# Nanobody design against a mycobacterial DUF6841 protein

The surface covered by this nanobody combined a partly hydrophobic helix, neighbouring strands and loops bearing acidic side chains. It belonged to a DUF6841 domain-containing protein from Mycobacteriaceae, and the sequence used may represent only one domain. All structures and binding outcomes described here were computed, not measured.

Target sequence: MPLDADSVDRWIAEYLGTFAACARGEVDMATLLPYYGVPLIFTSADGVTTVMTDDEAAAVIQSLIDGLRANGYHRTEVLHPEVTMLNSSSAVYRAAMSRRNSQNEEIDCPTVTYIVTDDVAGPRIVLLAAG

Starting nanobody: QLQLQESGPGLVKPSETLSLTCTVSGGSVSSSNSLWGWIRQPPGKGLEWIGHISNIGRTNYNPSLENRVTISVDTSKNQFSLKLSSVTAADTAVYYCARKWFNFLEWEFFEVRGQGTLVTVSS

Modelled complex:
């Protein structure tokens, strides 16, 4: 089925739930990893990280999880999501991501942008920008 | 390079409002991945977190201070501010502004502070 804005929105919501569950140790990395495609790019004002393999992606995602967990990360609340379809195979998803601890206190609220592509293997995040 | 500079009166009378401004240079207060906050250190004591504000206006304050604290952002001046009402001698401290963010290269939270400014509450 072609990618459209509603399907991207639902898919990202599913991904964020899976990410949080993985961070809480409720699902394993093997369940989370298929949401990402390689090559995968992480970018922010701090710099750029490019991973070329599934093993590299797993290691970086685990580091991201560990860093958030050190500050009590429990779940993400999405604020003001916007989906822009680039074509039937790709979209931009952008939102403020209120990251919360188990007491529902906000630990931070970055704006995150995902580039999502969709081919025969299904949708994948191929770029994640913070800021 | 990001720099933070506190400014405001060094002396405040009891019962008045302490008002400080933090000027941000080498970066933007509108950065969506940052929390802009205030910390203080009373003489001879440890650091005490006052609160912070995100770029979308969401605030979090120390519960012990929350009814007296307002933190706000002025994007046109690239500044953020602290107002602490009804001050007493217990509010005498060195006040620091700070940026906290999740570093997307090191995968952990980082913090940068200003040099600090002493505010004395005295008649």
């Amino acid at each position: 089925m072609p990618l459209d804005a509603d399907s991207v929105d639902r898919w990202i919501a599913e991904y964020l739930g899976t990410f949080a569950a993985c961070a809480r140790g409720e699902v394993d990395m093997a369940t989370l990893l298929p949401y990402y495609g390689v090559p995968l790019i992480f970018t922010s004002a701090d710099g750029v990280t490019t991973v070329m393999t599934d093993d590299e992606a797993a290691a970086v995602i685990q580091s991201l999880i560990d860093g958030l967990r050190a500050n009590g990360y429990h779940r993400t609340e999405v604020l003001h999501p916007e989906v822009t379809m680039l074509n039937s195979s790709s979209a931009v998803y952008r939102a403020a991501m209120s990251r919360r601890n188990s007491q529902n206190e906000e630990i931070d609220c970055p704006t995150v942008t995902y580039i999502v592509t969709d081919d025969v293997a299904g949708p994948r995040i191929v770029l994640l920008a913070a800021g | 390079q990001l720099q933070l500079q506190e400014s405001g009166p060094g002396l405040v009378k009891p019962s008045e409002t302490l008002s400080l401004t933090c000027t941000v240079s080498g970066g933007s207060v509108s950065s969506s991945n940052s929390l802009w906050g205030w910390i203080r250190q009373p003489p001879g004591k440890g650091l005490e977190w006052i609160g912070h504000i995100s770029n979308i206006g969401r605030t979090n304050y120390n519960p012990s201070l929350e009814n007296r604290v307002t933190i706000s952002v002025d994007t046109s001046k690239n500044q953020f501010s602290l107002k602490l009402s009804s001050v007493t001698a217990a509010d005498t401290a060195v006040y620091y502004c700070a940026r906290k963010w999740f570093n997307f290269l090191e995968w952990e939270f980082f913090e940068v502070r200003g040099q600090g400014t002493l505010v004395t509450v005295s008649s």

Numbering runs sequentially along each chain and follows no antibody scheme. In the starting model, the binder's CDR3 loop covered the target helix from V60 to N71 and reached target F42 and D46. CDR1 and CDR2 lay along the target stretch from E106 to T111. Each step made two mutations in the best design so far.

## CDR3 at the helix and strands

Step 1 combined Y-for-F exchange F104->Y with F110->K, both in CDR3. Binder F104 had rested against target F42, S44, L128 and A130, with a backbone hydrogen bond to D46, while binder F110 had no consistent contact. Predicted binding was stronger, and both mutations were carried forward. Y104 gained a hydrogen bond to target R99, K110 stayed out of contact, and binder K100 gained a bond to target N71. The tyrosine hydroxyl plausibly suited the polar edge of this patch, though neither mutation was tested alone.

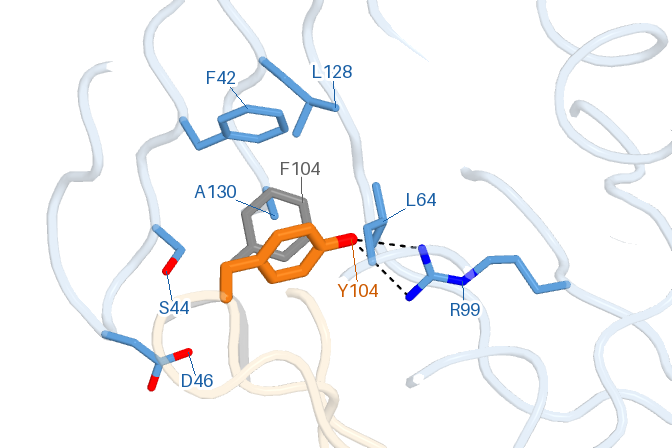
F104->Y near target F42, D46 and R99, with the old side chain gray, the new one orange and target residues blue. Dashes in these pictures mark polar contacts in a single prediction; the discussion ignores those that don't recur across predictions.

Step 2 made F102->H and F109->K. Binder F102 had covered L64, G67 and L68 on the target helix, and binder F109 had spanned target L68, N71, I107 and D108. The variant ranked far lower and could not be placed reliably. Putting polar groups against a largely nonpolar surface was a likely cause.

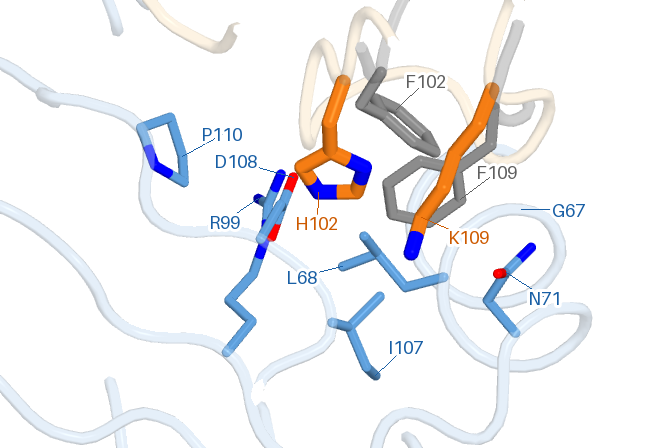
F102->H and F109->K, overlaid on the earlier pose near target L68, N71 and D108.

## CDR2 and CDR3 at the acidic loops and helix

Step 3 paired I56->V in CDR2 with N103->P in CDR3. Binder I56 had touched target A96, and binder N103 had hydrogen-bonded to target D46. Predicted binding was much weaker, with no dependable model of the complex. Proline lacks the amide side chain and restricts the backbone, so it may have distorted CDR3, but the shorter valine could also have contributed.

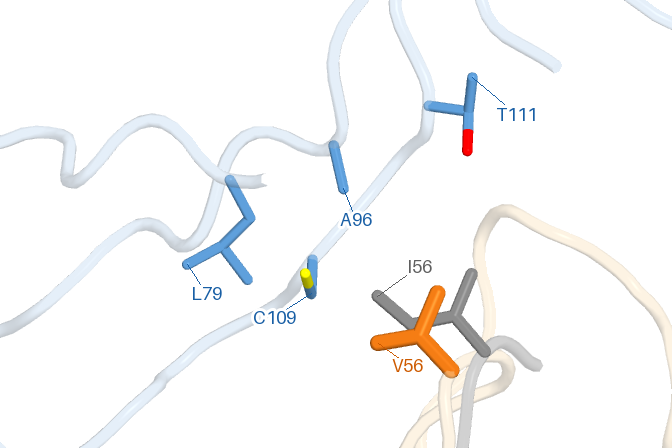
I56->V beside target L79, A96 and C109.

Step 4 introduced N60->G and F102->G. Binder N60, in CDR2, had hydrogen-bonded to target E106, while binder F102 had lain on the target helix. The pair came out far behind in the prediction, and its placement was uncertain. Glycine removes the side chain and loosens the backbone, either of which could have mattered at both sites.

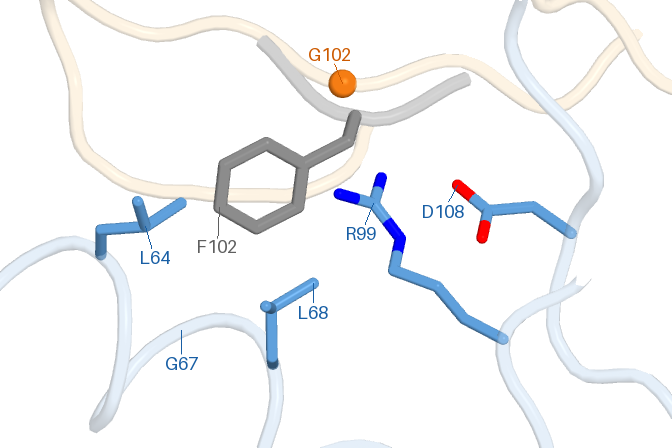
F102->G, overlaid on the earlier pose near target L64, G67 and L68.

Step 5 changed CDR2 with S54->N and R58->N. Binder S54 had only grazed target C109. Binder R58 had touched target L79 and formed a salt bridge with E106, but sat near the target's positively charged R100. The variant ranked higher and became the best design so far. N54 hydrogen-bonded to target E106 and fitted against it and C109, while N58 merely brushed target L79, which binder I56 now contacted. The longer reach at 54 or relief of charge repulsion at 58 could have explained the gain.

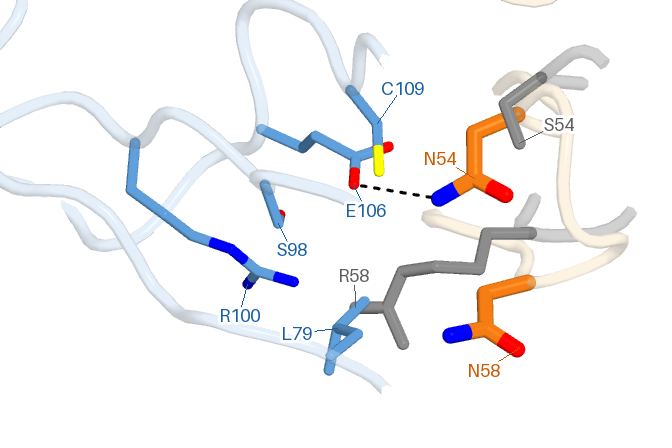
S54->N and R58->N among target L79, R100, E106 and C109.

Step 6 enlarged CDR3 rings through F102->Y and F109->W. The phenylalanines had shared target L68, with F102 extending to target L64 and F109 to target I107 and D108. Predicted binding was far weaker, and no reliable arrangement emerged. Aromatic character alone seemed insufficient, perhaps because at least one site had little spare room.

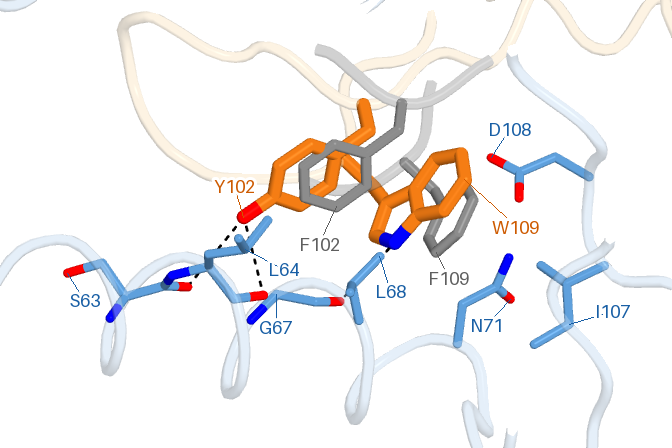
F102->Y and F109->W near target L64, L68, N71 and I107.

Step 7 tried N54->Q and I56->P. Binder N54 had engaged target E106 and C109, and binder I56 had sat against target L79 and A96. This design ranked lower. Q54 bonded to the backbone of target C109 instead of to E106, and P56 made no lasting contact. Bonds from binder H52 to target E106 and binder S32 to target T111 also disappeared, suggesting a shift that spread beyond the mutated residues.

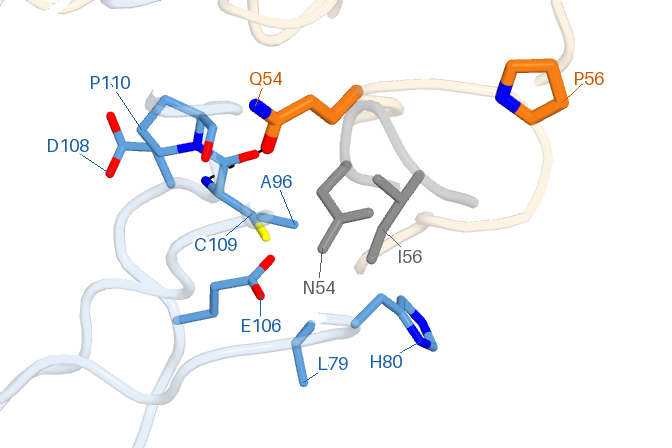
N54->Q and I56->P near target L79, A96, E106 and C109.

## CDR1 and its neighbours along the E106 to T111 stretch

Step 8 joined S32->R in CDR1 to L105->V in CDR3. Binder S32 had formed a backbone-to-backbone hydrogen bond with target T111 and touched G131, while binder L105 had leaned on target D46. The prediction was essentially unchanged, and neither mutation was kept. R32 preserved the backbone bond despite lying near target R94, and V105 touched target D46 and G47. A contact made through the backbone probably left some freedom in the side chain.

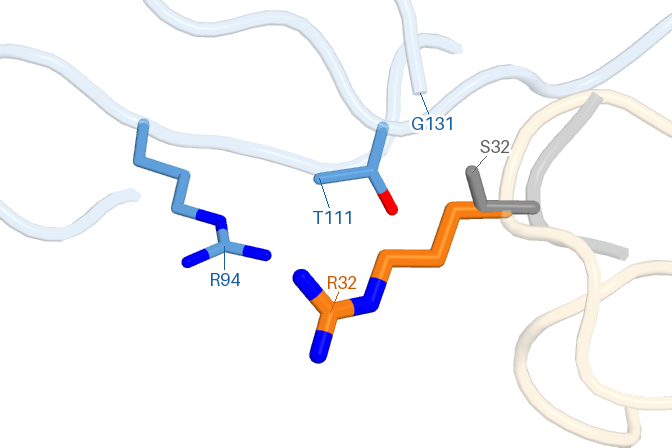
S32->R beside target R94, T111 and G131.

Step 9 combined L35->F with L105->V. Binder L35, in CDR1, had nestled against target I107 and D108, and binder L105 against target D46. The variant ranked far lower. F35 additionally reached target E106 and C109, but binder K100 lost target N71 and binder Y104 lost target L64. Since V105 had been tolerated in step 8, the ring was the likelier cause, possibly crowding CDR3 out of position.

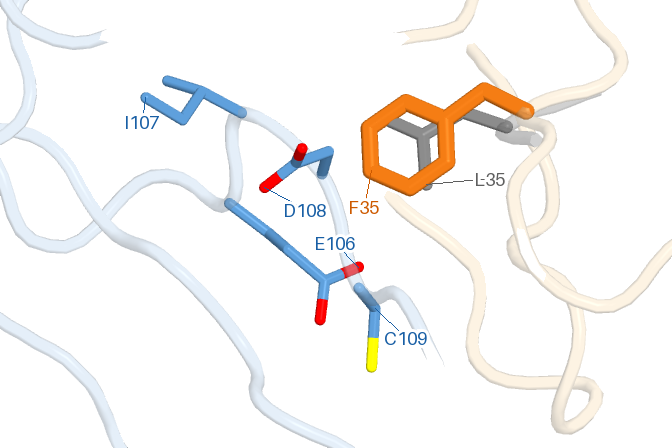
L35->F against target E106, I107, D108 and C109.

Step 10 made L35->D and N60->L, replacing the leucine on target I107 and D108 and an asparagine bonded to target E106. Together they were expected to hurt binding greatly. D35 sat near the like charge of target E106, which L60 scarcely reached. Repulsion and the missing hydrogen bond were both plausible costs at this acidic loop.

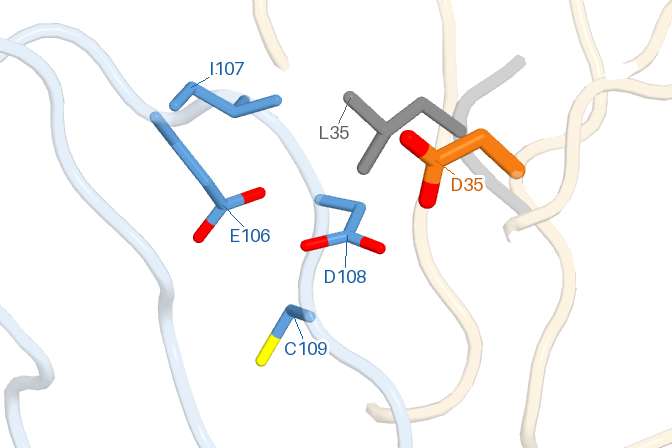
L35->D beside target E106, I107 and D108.

Step 11 tested N60->H with F102->Q. Binder N60 had bonded to target E106, and binder F102 had covered target L64, G67 and L68. The design came out far behind in the prediction. H60 retained the bond to E106, whereas Q102 gave up the helix for a hydrogen bond to target R99, and binder N103 lost its bond to target D46. Loss of the phenylalanine seemed the better explanation, consistent with the other changes at 102.

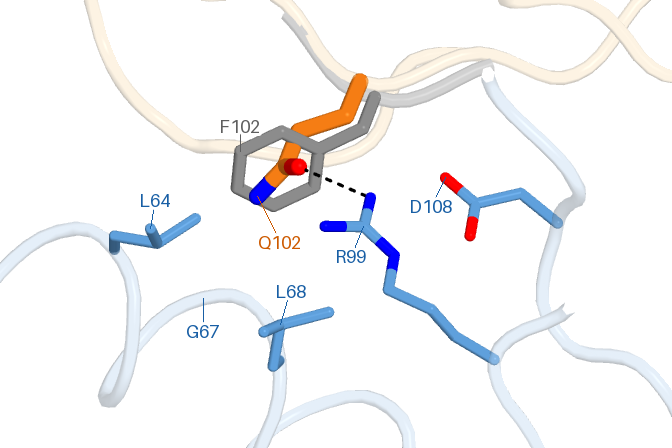
F102->Q near target L64, G67, L68 and R99.

## The helix flank and the strands facing CDR2

Step 12 altered CDR3 with K100->M and W107->T. Binder K100 had hydrogen-bonded to target N71 and the I107 backbone, and binder W107 had covered target F42, V60, S63 and L64. Predicted binding stayed about level, and the pair was not adopted. M100 had no stable contact, while T107 touched and hydrogen-bonded to target S63. That bond may have compensated in part, but the contacts did not explain why so much could be lost.

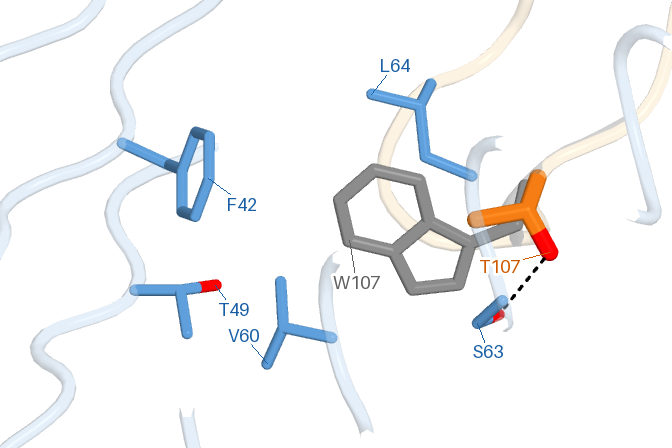
W107->T near target F42, V60, S63 and L64.

Step 13 combined S32->R with the reversion N58->R. Binder S32 had contacted target T111 and G131, and binder N58 had only skimmed target L79. The variant ranked about the same and was not retained. R32 added a bond to the target G131 backbone, and R58 formed a salt bridge with target E77 while remaining near R100. Tolerance of the returning arginine suggested, without proving, that N54 had mattered more in step 5.

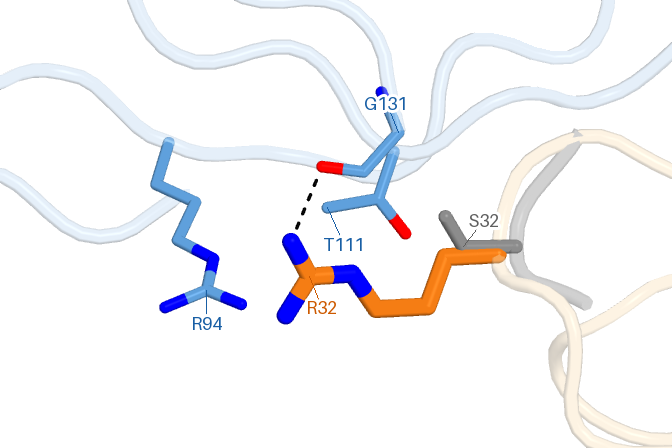
S32->R with target R94, T111 and G131.

Step 14 introduced L35->I and W107->R. Binder L35 had met target I107 and D108, and binder W107 had lain across target F42 and the helix. Predicted binding was much weaker, and the binder's position was unresolved. A charge on that nonpolar patch may have been harder to accommodate than threonine, or isoleucine's different branching may have fitted poorly at 35.

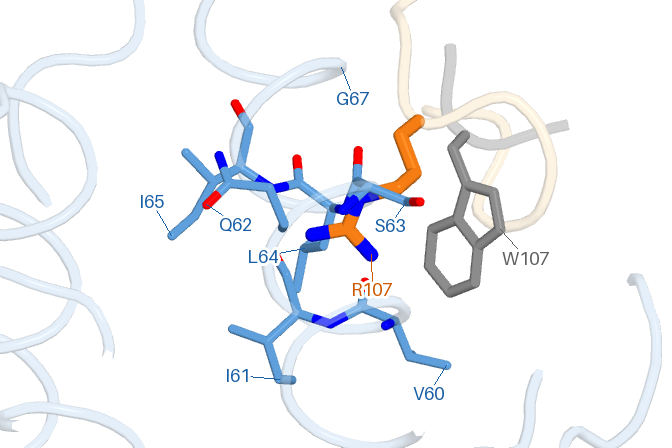
W107->R, overlaid on the earlier pose near target V60, S63 and L64.

Step 15 paired S32->R with N54->D. Binder S32 had bonded to the target T111 backbone, and binder N54 to target E106. The variant ranked far lower and yielded no trustworthy placement. R32 had been tolerated twice, which pointed to D54. Aspartate resembles asparagine in shape, but it cannot donate the same hydrogen bond and would probably repel the glutamate.

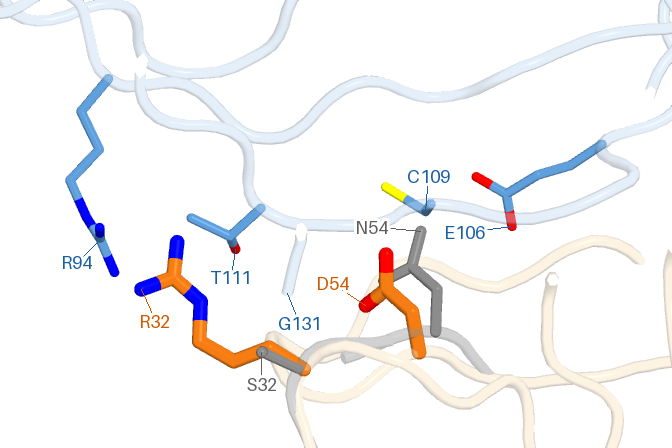
S32->R and N54->D, overlaid on the earlier pose near target R94, E106 and T111.

Step 16 made N33->H in CDR1 and I56->N in CDR2. Binder N33 had lightly touched target P110, and binder I56 had rested on target L79 and A96. The mutations were expected to hurt substantially. H33 grazed target A45 and P110, N56 grazed target A96 and C109, and binder S32 and H52 lost their hydrogen bonds. A polar amide was probably a poor match for the nonpolar patch, although the histidine could have shared the blame.

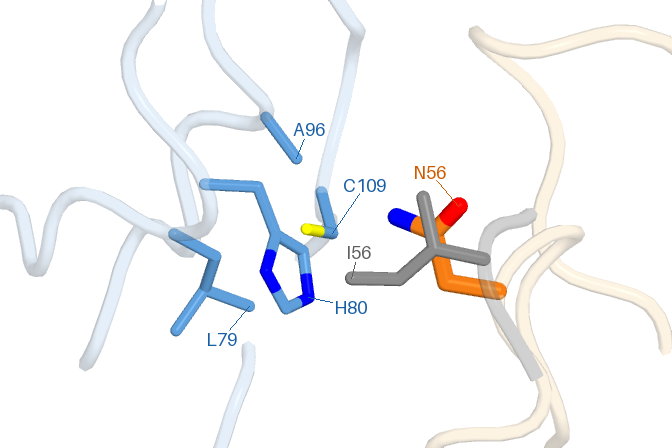
I56->N among target L79, H80, A96 and C109.

Step 17 combined the reversion Y104->F with W107->G. Binder Y104 had touched target F42, S44, L64 and A130 and bonded to D46 and R99, while binder W107 had covered target F42 and the helix. The design came out behind in the prediction. F104 kept nonpolar contacts but lost the hydrogen bonds, G107 hardly reached the helix, and binder N103 lost its bond to target D46. This fitted a role for the hydroxyl, though glycine may also have loosened CDR3.

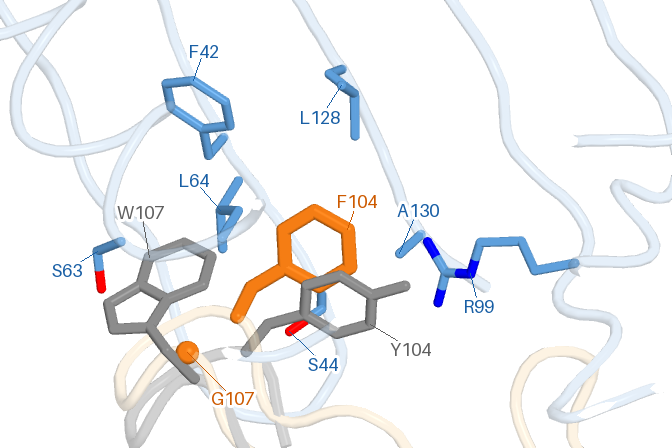
Y104->F and W107->G near target F42, S63, L64 and R99.

Step 18 tried N55->W and K100->M. Binder N55, in CDR2, had hydrogen-bonded to target T111, and binder K100 to target N71 and I107. Predicted binding was far weaker, with no well-defined complex. Because M100 had been tolerated in step 12, the likelier problem was a bulky ring replacing a small hydrogen-bonding group.

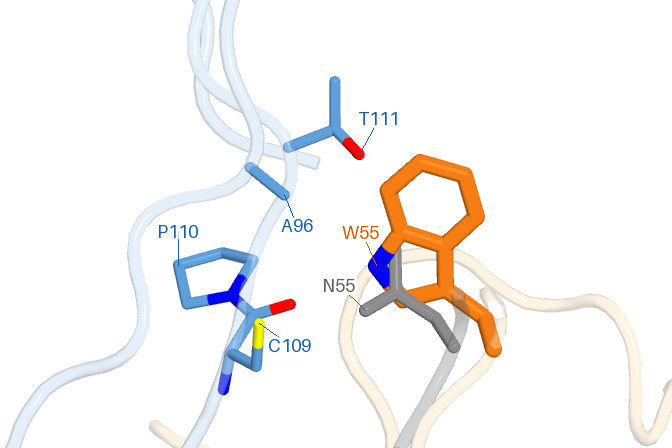
N55->W, overlaid on the earlier pose near target A96, C109 and T111.

## The whole interface

The best design overall came from step 5 and carried S54->N, R58->N, F104->Y and F110->K. It ranked far higher than the starting nanobody, and its interface was predicted with confidence.

Final nanobody: QLQLQESGPGLVKPSETLSLTCTVSGGSVSSSNSLWGWIRQPPGKGLEWIGHINNIGNTNYNPSLENRVTISVDTSKNQFSLKLSSVTAADTAVYYCARKWFNYLEWEFKEVRGQGTLVTVSS

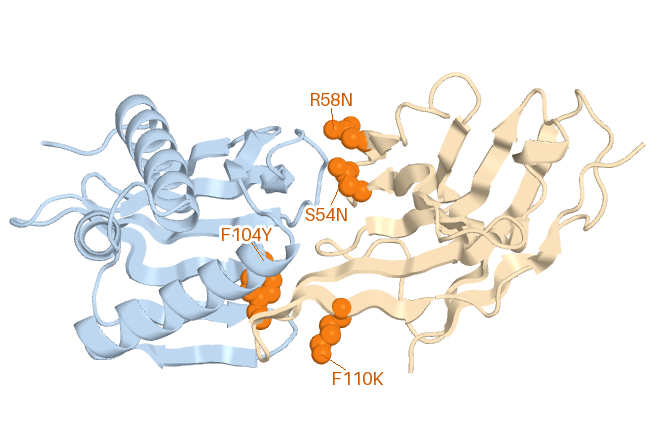
The final complex, with the target pale blue, the binder pale orange and side chains that differ from the start as orange spheres.

On the target helix, the predictions favored phenylalanine at binder positions 102 and 109. Beside them, they favored tyrosine at 104, which covered target F42 and A130 while bonding to R99, and retention of binder N103 against target D46. Around target E106, they favored neutral hydrogen-bond donors, particularly binder N54 alongside H52 and N60, with N55 reaching target T111. Leucine at binder 35 and isoleucine at 56 supplied close aliphatic packing. Because mutations came in pairs, these individual preferences remained inferences.

Binder positions 32, 58, 100 and 105 accepted the alternatives tried, and 107 accepted threonine, though variants with arginine or glycine there ranked lower. The predictions argued against acidic residues facing target E106, bulky rings at binder 35 or 55, proline or glycine at the contact positions tested, and any of the tested replacements for the phenylalanines on the helix.